# Design review: an antibody Fv against a KilAC domain-containing protein

The target is a phage antirepressor KilAC domain-containing protein from Veillonella.

Target sequence: MAEYEPKVDYVDKILSSTNSMTVTQIAADYGLSAKALNKILHDAHIQRSVNGQWILYSDLMRKGYTKTKTHTYMTTDGRLECKASTRWTQKGRLMIHELLKKLGINAVCEEVA

Starting Fv, numbered sequentially along each chain: VH: EVKLEESGGGLVQPGGSMKLSCAASGFTFSRYSMNWVRQSPEKGLEWVAEIKNKRNSYAIYYAESVKERFTILRDDSKSSVYLQMNSLRAEDTGIYYCSRKQTRIQGKPILGFEVWGAGTTVTVSS VL: DIQMTQSPTSLSASVGETVTITCRTSENAYGFLTWYQQKQGKSPQVLVYNTDELLDGVPSRFSGSGSGTQYSLKINSLQPEDFGTYYCQHVYHNIYTFGGGTKLEIK

This is the structural model for those sequences.
Amino acid sequence: MAEYEPKVDYVDKILSSTNSMTVTQIAADYGLSAKALNKILHDAHIQRSVNGQWILYSDLMRKGYTKTKTHTYMTTDGRLECKASTRWTQKGRLMIHELLKKLGINAVCEEVA
Amino acid sequence: EVKLEESGGGLVQPGGSMKLSCAASGFTFSRYSMNWVRQSPEKGLEWVAEIKNKRNSYAIYYAESVKERFTILRDDSKSSVYLQMNSLRAEDTGIYYCSRKQTRIQGKPILGFEVWGAGTTVTVSS
Amino acid sequence: DIQMTQSPTSLSASVGETVTITCRTSENAYGFLTWYQQKQGKSPQVLVYNTDELLDGVPSRFSGSGSGTQYSLKINSLQPEDFGTYYCQHVYHNIYTFGGGTKLEIK
Repeated sequence: MAEYEPKVDYVDKILSSTNSMTVTQIAADYGLSAKALNKILHDAHIQRSVNGQWILYSDLMRKGYTKTKTHTYMTTDGRLECKASTRWTQKGRLMIHELLKKLGINAVCEEVA
Repeated sequence: EVKLEESGGGLVQPGGSMKLSCAASGFTFSRYSMNWVRQSPEKGLEWVAEIKNKRNSYAIYYAESVKERFTILRDDSKSSVYLQMNSLRAEDTGIYYCSRKQTRIQGKPILGFEVWGAGTTVTVSS
Repeated sequence: DIQMTQSPTSLSASVGETVTITCRTSENAYGFLTWYQQKQGKSPQVLVYNTDELLDGVPSRFSGSGSGTQYSLKINSLQPEDFGTYYCQHVYHNIYTFGGGTKLEIK
């Protein structure tokens, strides 16, 4: 029997899943912190910080790169509150991958020989 | 011990050709991108060419100043990288280093040349 | 194409002094700037990667800083072994660019 070592391609990993991801989850795939990835995206003029939250520039907002995911939770004093979080779509993850590749940064799985 | 040993330098006339060799030892050569970086008193360090590993389809990149005149090659079975230099010019004179790029330290990406040979001197002169 | 302007081109200093070398990039380097030290007659060696991360074995008197298009290497309390030439380097679109170098000499 011939030995087989499957090649892991991060683009194929992105394409095989329609789940949106947080910047923290994406950054981990590259060995980056969420802070580092957010700074790269900021410096690349993809997003800006508004009141402590990362917001896409208007020319990118409707291109399907992100989704807003809303969740509710109960405060310790019993009040129901709502928070929105930004999730990155498959399209957004491919754009981030291309940016990081231009910087010479590959996904960790792409460097396993 | 990780080593890179360049050879093949010497004197050559303008318009001439020369092939540099770099023999690697002490590491799994096929896992690394390999580079040529040259140095002259006038320009300091100047990156010349990169050939990526097999996982990256042996992709090749050249500095604009050498594009279409230089060809980078590798032979993983011999743990060697080569630089074929054609149509040589006076400004190609310098010390040519073979270098290995490190991709990560402690899981963090890095984008630098970690291992260098001692270099081989190329002199393009009448 | 990223252009890298390194200053000063040369610098004379005495043992014990503190010096700063700067590297300016024509485009944002995204904090992925590498500093090299090259001693006379030797090959270059990585000193600092990713702007401010010292390679293991590099003395703590070296420090890097910067962001965007402006980066610096600071050497506190110069020692005799610190004299040599320093280069910054960045990569973008698979093109590696070095600064022009800073020659640090004994005064």

All structures and outcomes here are computed predictions, and none is measured.

## Round 1: VH position 112

The predicted outcome of G to A at VH position 112 is no real change in binding. Neither residue makes a lasting target contact from this spot in CDR-H3. VH R55 stops packing against target E110, at no evident cost. The starting design remains the reference.

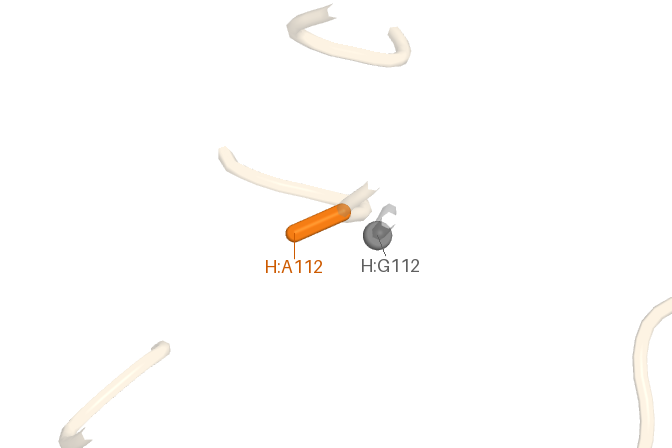
VH G to A at position 112, with no target residue close enough to draw; close-ups show old side chains in gray, new ones in orange and target residues in blue. Dashes in these pictures mark polar contacts in a single prediction; a bond that most other predictions lack is treated as absent in the text.

## Round 2: VH position 104

Given R to Y at VH position 104, binding is expected to be greatly diminished. In CDR-H3, the arginine forms a salt bridge with target E111, hydrogen-bonds to the backbone of target Y30 and N106, and lies against target V108 and E111. The tyrosine variant cannot be placed reliably, plausibly because it lacks arginine's charge and spread of hydrogen-bond donors. The edit is dropped.

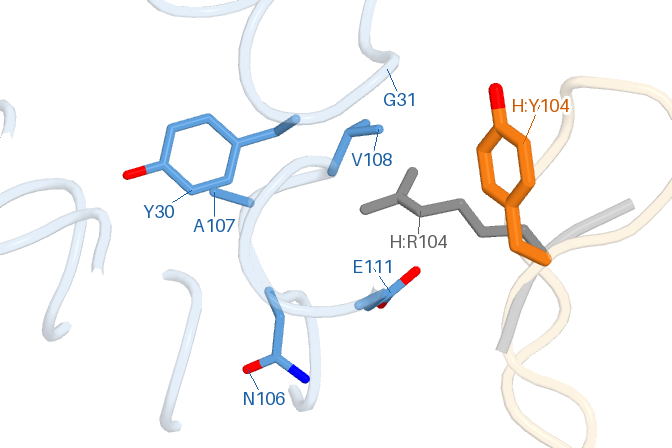
VH R to Y at position 104, overlaid on the reference pose beside target Y30, N106, V108 and E111.

## Round 3: VL position 91

After V to I at VL position 91, predicted affinity holds. This CDR-L3 valine only grazes target L103, and isoleucine brushes target L103 and G104 just as lightly. The extra carbon seems to add no useful packing, and the reference keeps valine.

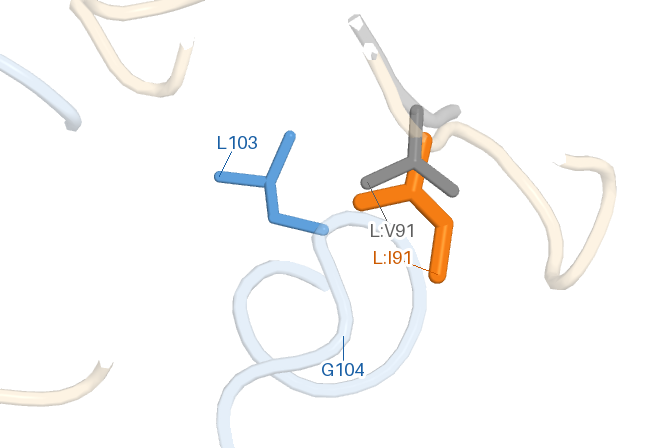
VL V to I at position 91, with target L103 and G104.

## Round 4: VH position 104

If you change R to F at VH position 104, predicted binding goes down sharply. No dependable binding geometry emerges. A phenyl ring can neither pair with target E111 nor donate hydrogen bonds to the target backbone, so hydrophobic bulk appears to be a poor substitute. Arginine stays.

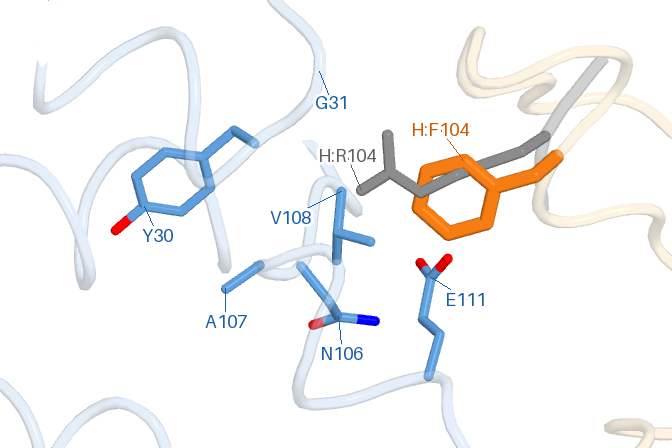
VH R to F at position 104, overlaid on the reference pose near target Y30, N106, V108 and E111.

## Round 5: VL position 94

Swapped into the reference, N to P at VL position 94 severely impairs modelled binding. The asparagine has no persistent target contact and the variant's placement is uncertain, so contacts do not explain the loss. Proline may distort CDR-L3, where neighbouring VH-facing geometry aside, VL H93 makes a backbone hydrogen bond with target K102. The edit is discarded.

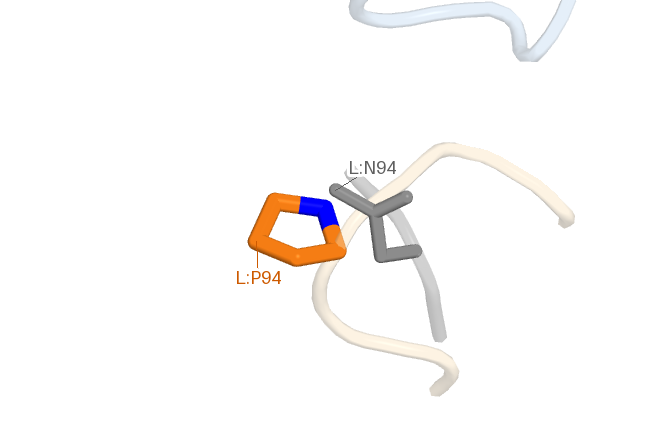
VL N to P at position 94, with no target residue near enough to show.

## Round 6: VH position 111

The outcome of L to P at VH position 111 is a predicted loss of binding. This CDR-H3 leucine rests against target loop residues G104 and I105, whereas proline only skims target L103 and G104. Its compact ring probably lacks the reach to cover that surface. Leucine is retained.

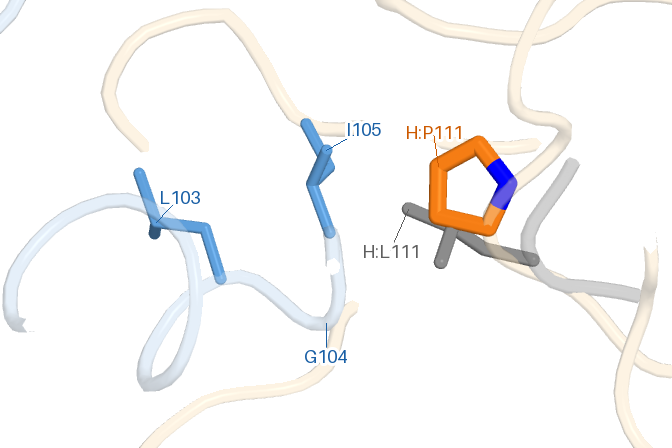
VH L to P at position 111, with target L103, G104 and I105.

## Round 7: VH position 104

Given R to G at VH position 104, much weaker binding is expected. Glycine removes the side chain that links target E111 with the backbone of target Y30 and N106, and the complex cannot be modelled with confidence. This suggests that crowding alone does not account for the aromatic results. The reference is unchanged.

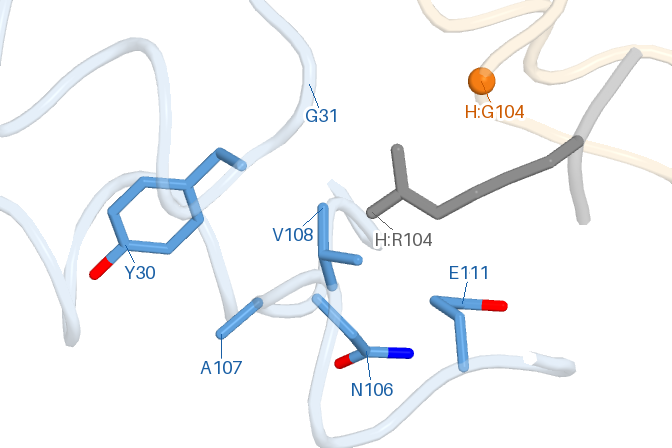
VH R to G at position 104, with target Y30, N106, V108 and E111.

## Round 8: VL position 30

As a result of Y to V at VL position 30, computed affinity decreases. From CDR-L1, valine still meets the same helical target residues as tyrosine: I40, D43, A44 and L103. However, VL Y92 loses its packing against target K102 and L103, and VH R104 loses target V108. The larger ring may help seat the wider interface, and it stays in the reference.

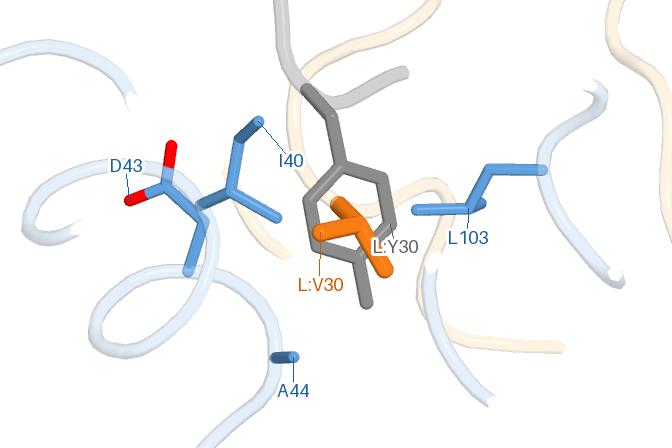
VL Y to V at position 30, with target I40, D43, A44 and L103.

## Round 9: VH position 104

If you change R to T at VH position 104, predicted binding falls steeply. Again there is no trustworthy pose. Threonine can form hydrogen bonds, but it is short and neutral, so polarity without reach or charge seems insufficient near target E111. Arginine is kept.

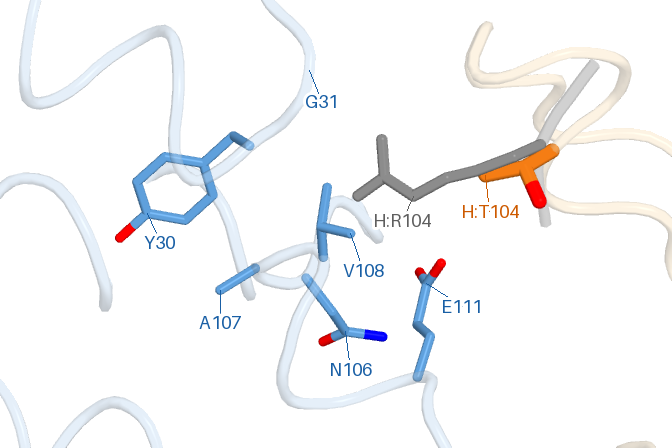
VH R to T at position 104, overlaid on the reference pose with target Y30, N106, V108 and E111.

## Round 10: VL position 32

Swapped into the reference, F to L at VL position 32 boosts predicted binding. The CDR-L1 phenylalanine sits against target I40 and I105; leucine meets target L103 instead, and the pose shifts.

VH K101 gains a hydrogen bond to the backbone of target G104, VH T103 packs against target I105, and VH R104 trades packing with target V108 for target Y30. VH P109 eases away from target L32 and I105. The smaller hydrophobic side chain may let CDR-H3 settle more favorably. This design becomes the reference.

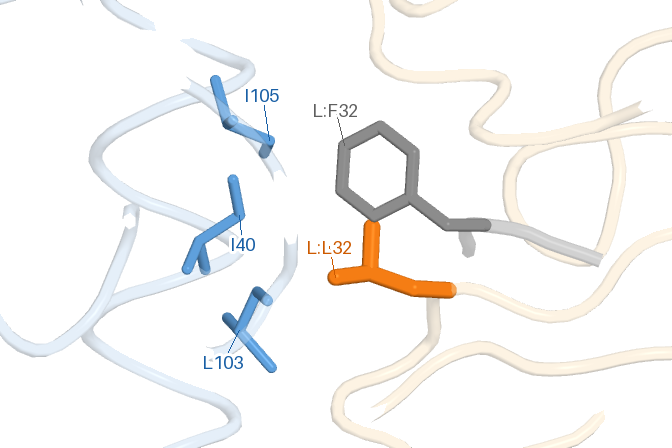
VL F to L at position 32, with target I40, L103 and I105.

## Round 11: VH position 108

The predicted outcome of K to G at VH position 108 is a large loss of binding. The lysine makes only glancing contact with target L32 and A36, too little to explain the result, and the variant has no reliable placement. Glycine might make CDR-H3 too flexible, or the lost charge might matter. Lysine stays.

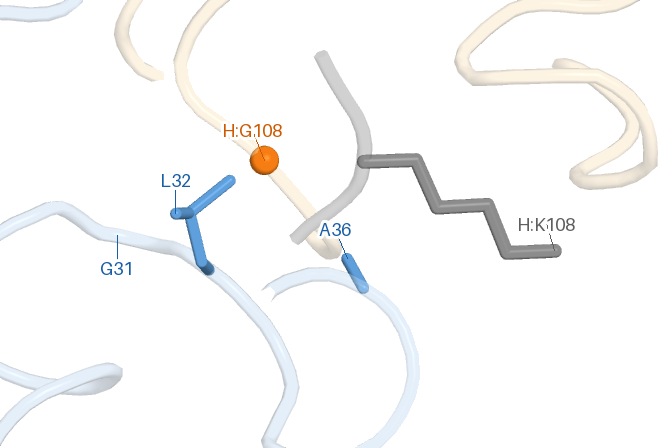
VH K to G at position 108, with target G31, L32 and A36.

## Round 12: VH position 107

Given G to V at VH position 107, binding is expected to be far weaker. This CDR-H3 glycine makes a backbone-to-backbone hydrogen bond with target loop residue S33. With valine, the binding geometry is uncertain. The close approach may depend on backbone angles that glycine adopts more easily than other residues. The edit is dropped.

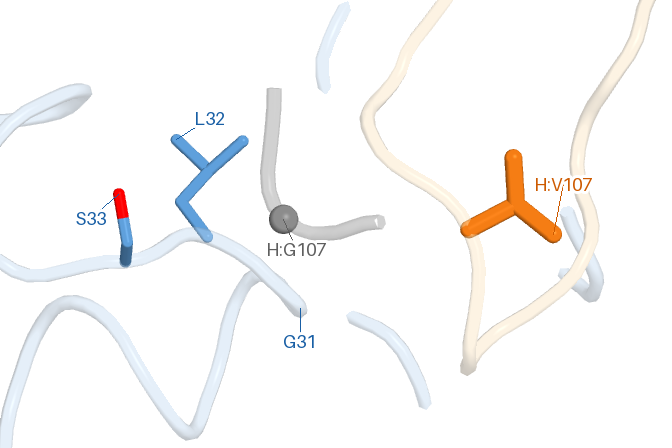
VH G to V at position 107, overlaid on the reference pose beside target G31, L32 and S33.

## Round 13: VH position 103

As a result of T to W at VH position 103, predicted affinity decreases. The CDR-H3 threonine lies against target I105 and hydrogen-bonds with the backbone of target A113. Tryptophan gives up these contacts and leans on target E111.

VH P109 regains target I105, but VH K101 loses its hydrogen bond to target G104, and VL Y30 loses its packing against target D43. The indole seems too bulky for threonine's niche, and the reference stands.

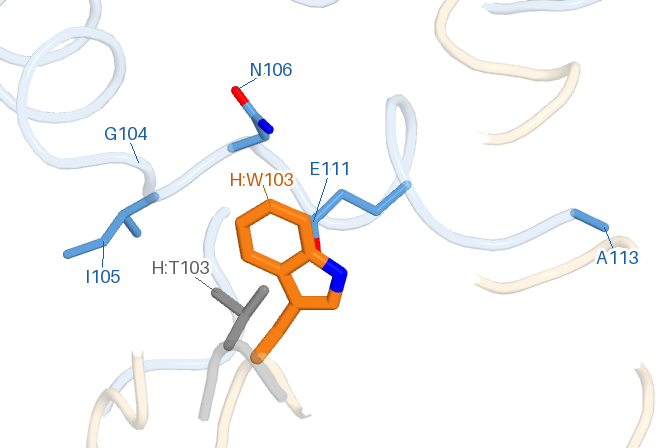
VH T to W at position 103, with target G104, I105, E111 and A113.

## Round 14: VL position 92

If you change Y to L at VL position 92, modelled binding goes up. The CDR-L3 tyrosine hydrogen-bonds to target K102 and packs against target K102 and L103. Leucine keeps only the packing with the lysine, whose long aliphatic stem suits a hydrophobic partner.

Meanwhile, VL Y30 stops packing against target D43 and gains both a hydrogen bond and packing with target K102. The benefit may come from this handover between the light-chain loops. The edit joins VL L32 in the new reference.

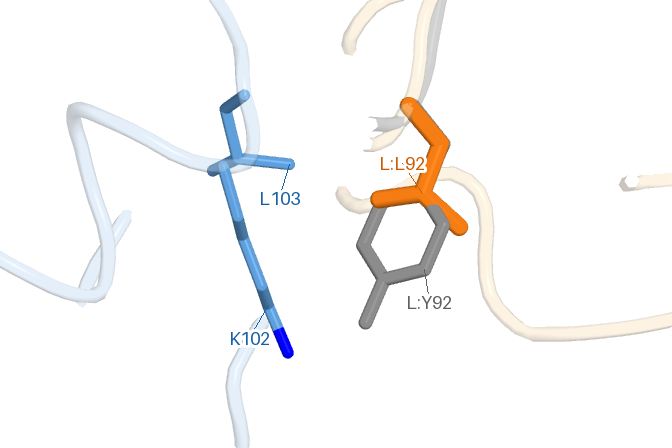
VL Y to L at position 92, with target K102 and L103.

## Round 15: VH position 109

Swapped into the reference, P to I at VH position 109 greatly impairs predicted binding. Proline lightly brushes target L32, A36, I40 and I105, while isoleucine packs more fully against target I105.

Elsewhere, VH K101 loses its hydrogen bond to target G104, and VH R31 loses target V112. VH R55 gives up its salt bridge with target E5, gaining packing and a backbone hydrogen bond at target V112. Proline's value probably lies in shaping CDR-H3, and it is retained.

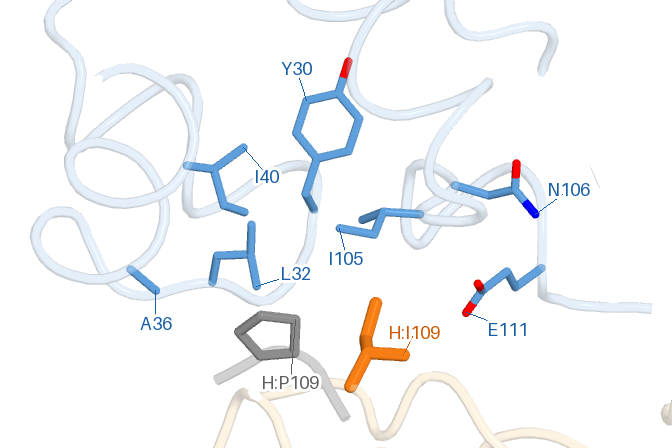
VH P to I at position 109, with target L32, A36, I40 and I105.

## Round 16: VH position 107

The outcome of G to D at VH position 107 is a large loss of computed binding. Aspartate preserves the backbone hydrogen bond with target S33 and adds packing against target L32 and S33. Yet VH R55 loses its salt bridge with target E5, VH K101 its hydrogen bond to target G104, and VH T103 its packing against target I105. As with valine, a side chain here appears to disturb how the loop sits. Glycine stays.

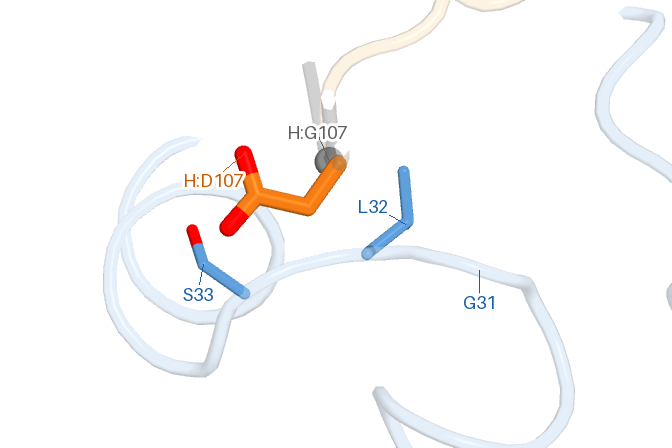
VH G to D at position 107, with target G31, L32 and S33.

## The best design

The best design is the reference from round 14, carrying F to L at VL position 32 and Y to L at VL position 92. It is predicted to bind far better than the start, and its interface is modelled with confidence.

Final sequence: VH: EVKLEESGGGLVQPGGSMKLSCAASGFTFSRYSMNWVRQSPEKGLEWVAEIKNKRNSYAIYYAESVKERFTILRDDSKSSVYLQMNSLRAEDTGIYYCSRKQTRIQGKPILGFEVWGAGTTVTVSS VL: DIQMTQSPTSLSASVGETVTITCRTSENAYGLLTWYQQKQGKSPQVLVYNTDELLDGVPSRFSGSGSGTQYSLKINSLQPEDFGTYYCQHVLHNIYTFGGGTKLEIK

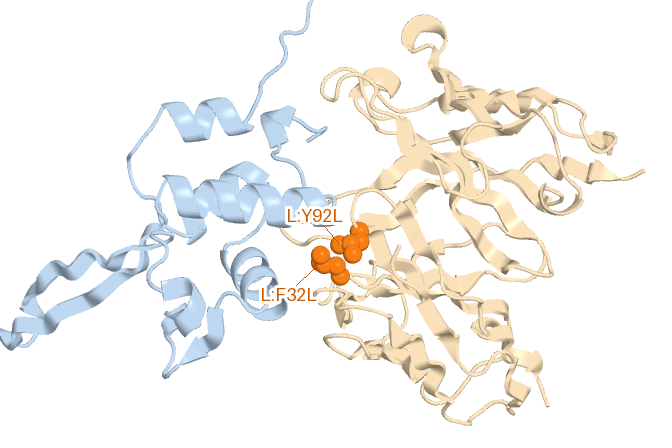
The whole final complex, with the target in pale blue, the binder in pale orange and the edited side chains VL L32 and L92 as orange spheres.

## What this target wants from a binder

The predictions favor a polar network in CDR-H3, centered on a long, positive side chain at VH position 104. Arginine there pairs with target E111 and reaches the backbone of target Y30 and N106. VH K101 also pairs with target E111 and bonds to the backbone of target G104. Compact, polar VH T103 and hydrophobic VH L111 cover target I105, while VH G107 meets the backbone of target S33. VH R31, Y32, R55 and N56 engage the target's C-terminal stretch, though they, like VH K101, are untested.

On VL, the predictions favor leucine over the original aromatics at positions 32 and 92, facing target L103 and K102 respectively. Smaller is not always better, since tyrosine outperforms valine at VL position 30. VL N28 and H93, also untested, add hydrogen bonds to the backbone of target D43 and K102.

The predictions argue against replacing VH R104 with neutral residues, placing tryptophan at VH position 103, or adding a side chain at VH position 107. They also disfavor edits likely to reshape the loops, even where direct contact is sparse: proline at VL position 94 or VH position 111, glycine at VH position 108, and isoleucine in place of VH P109.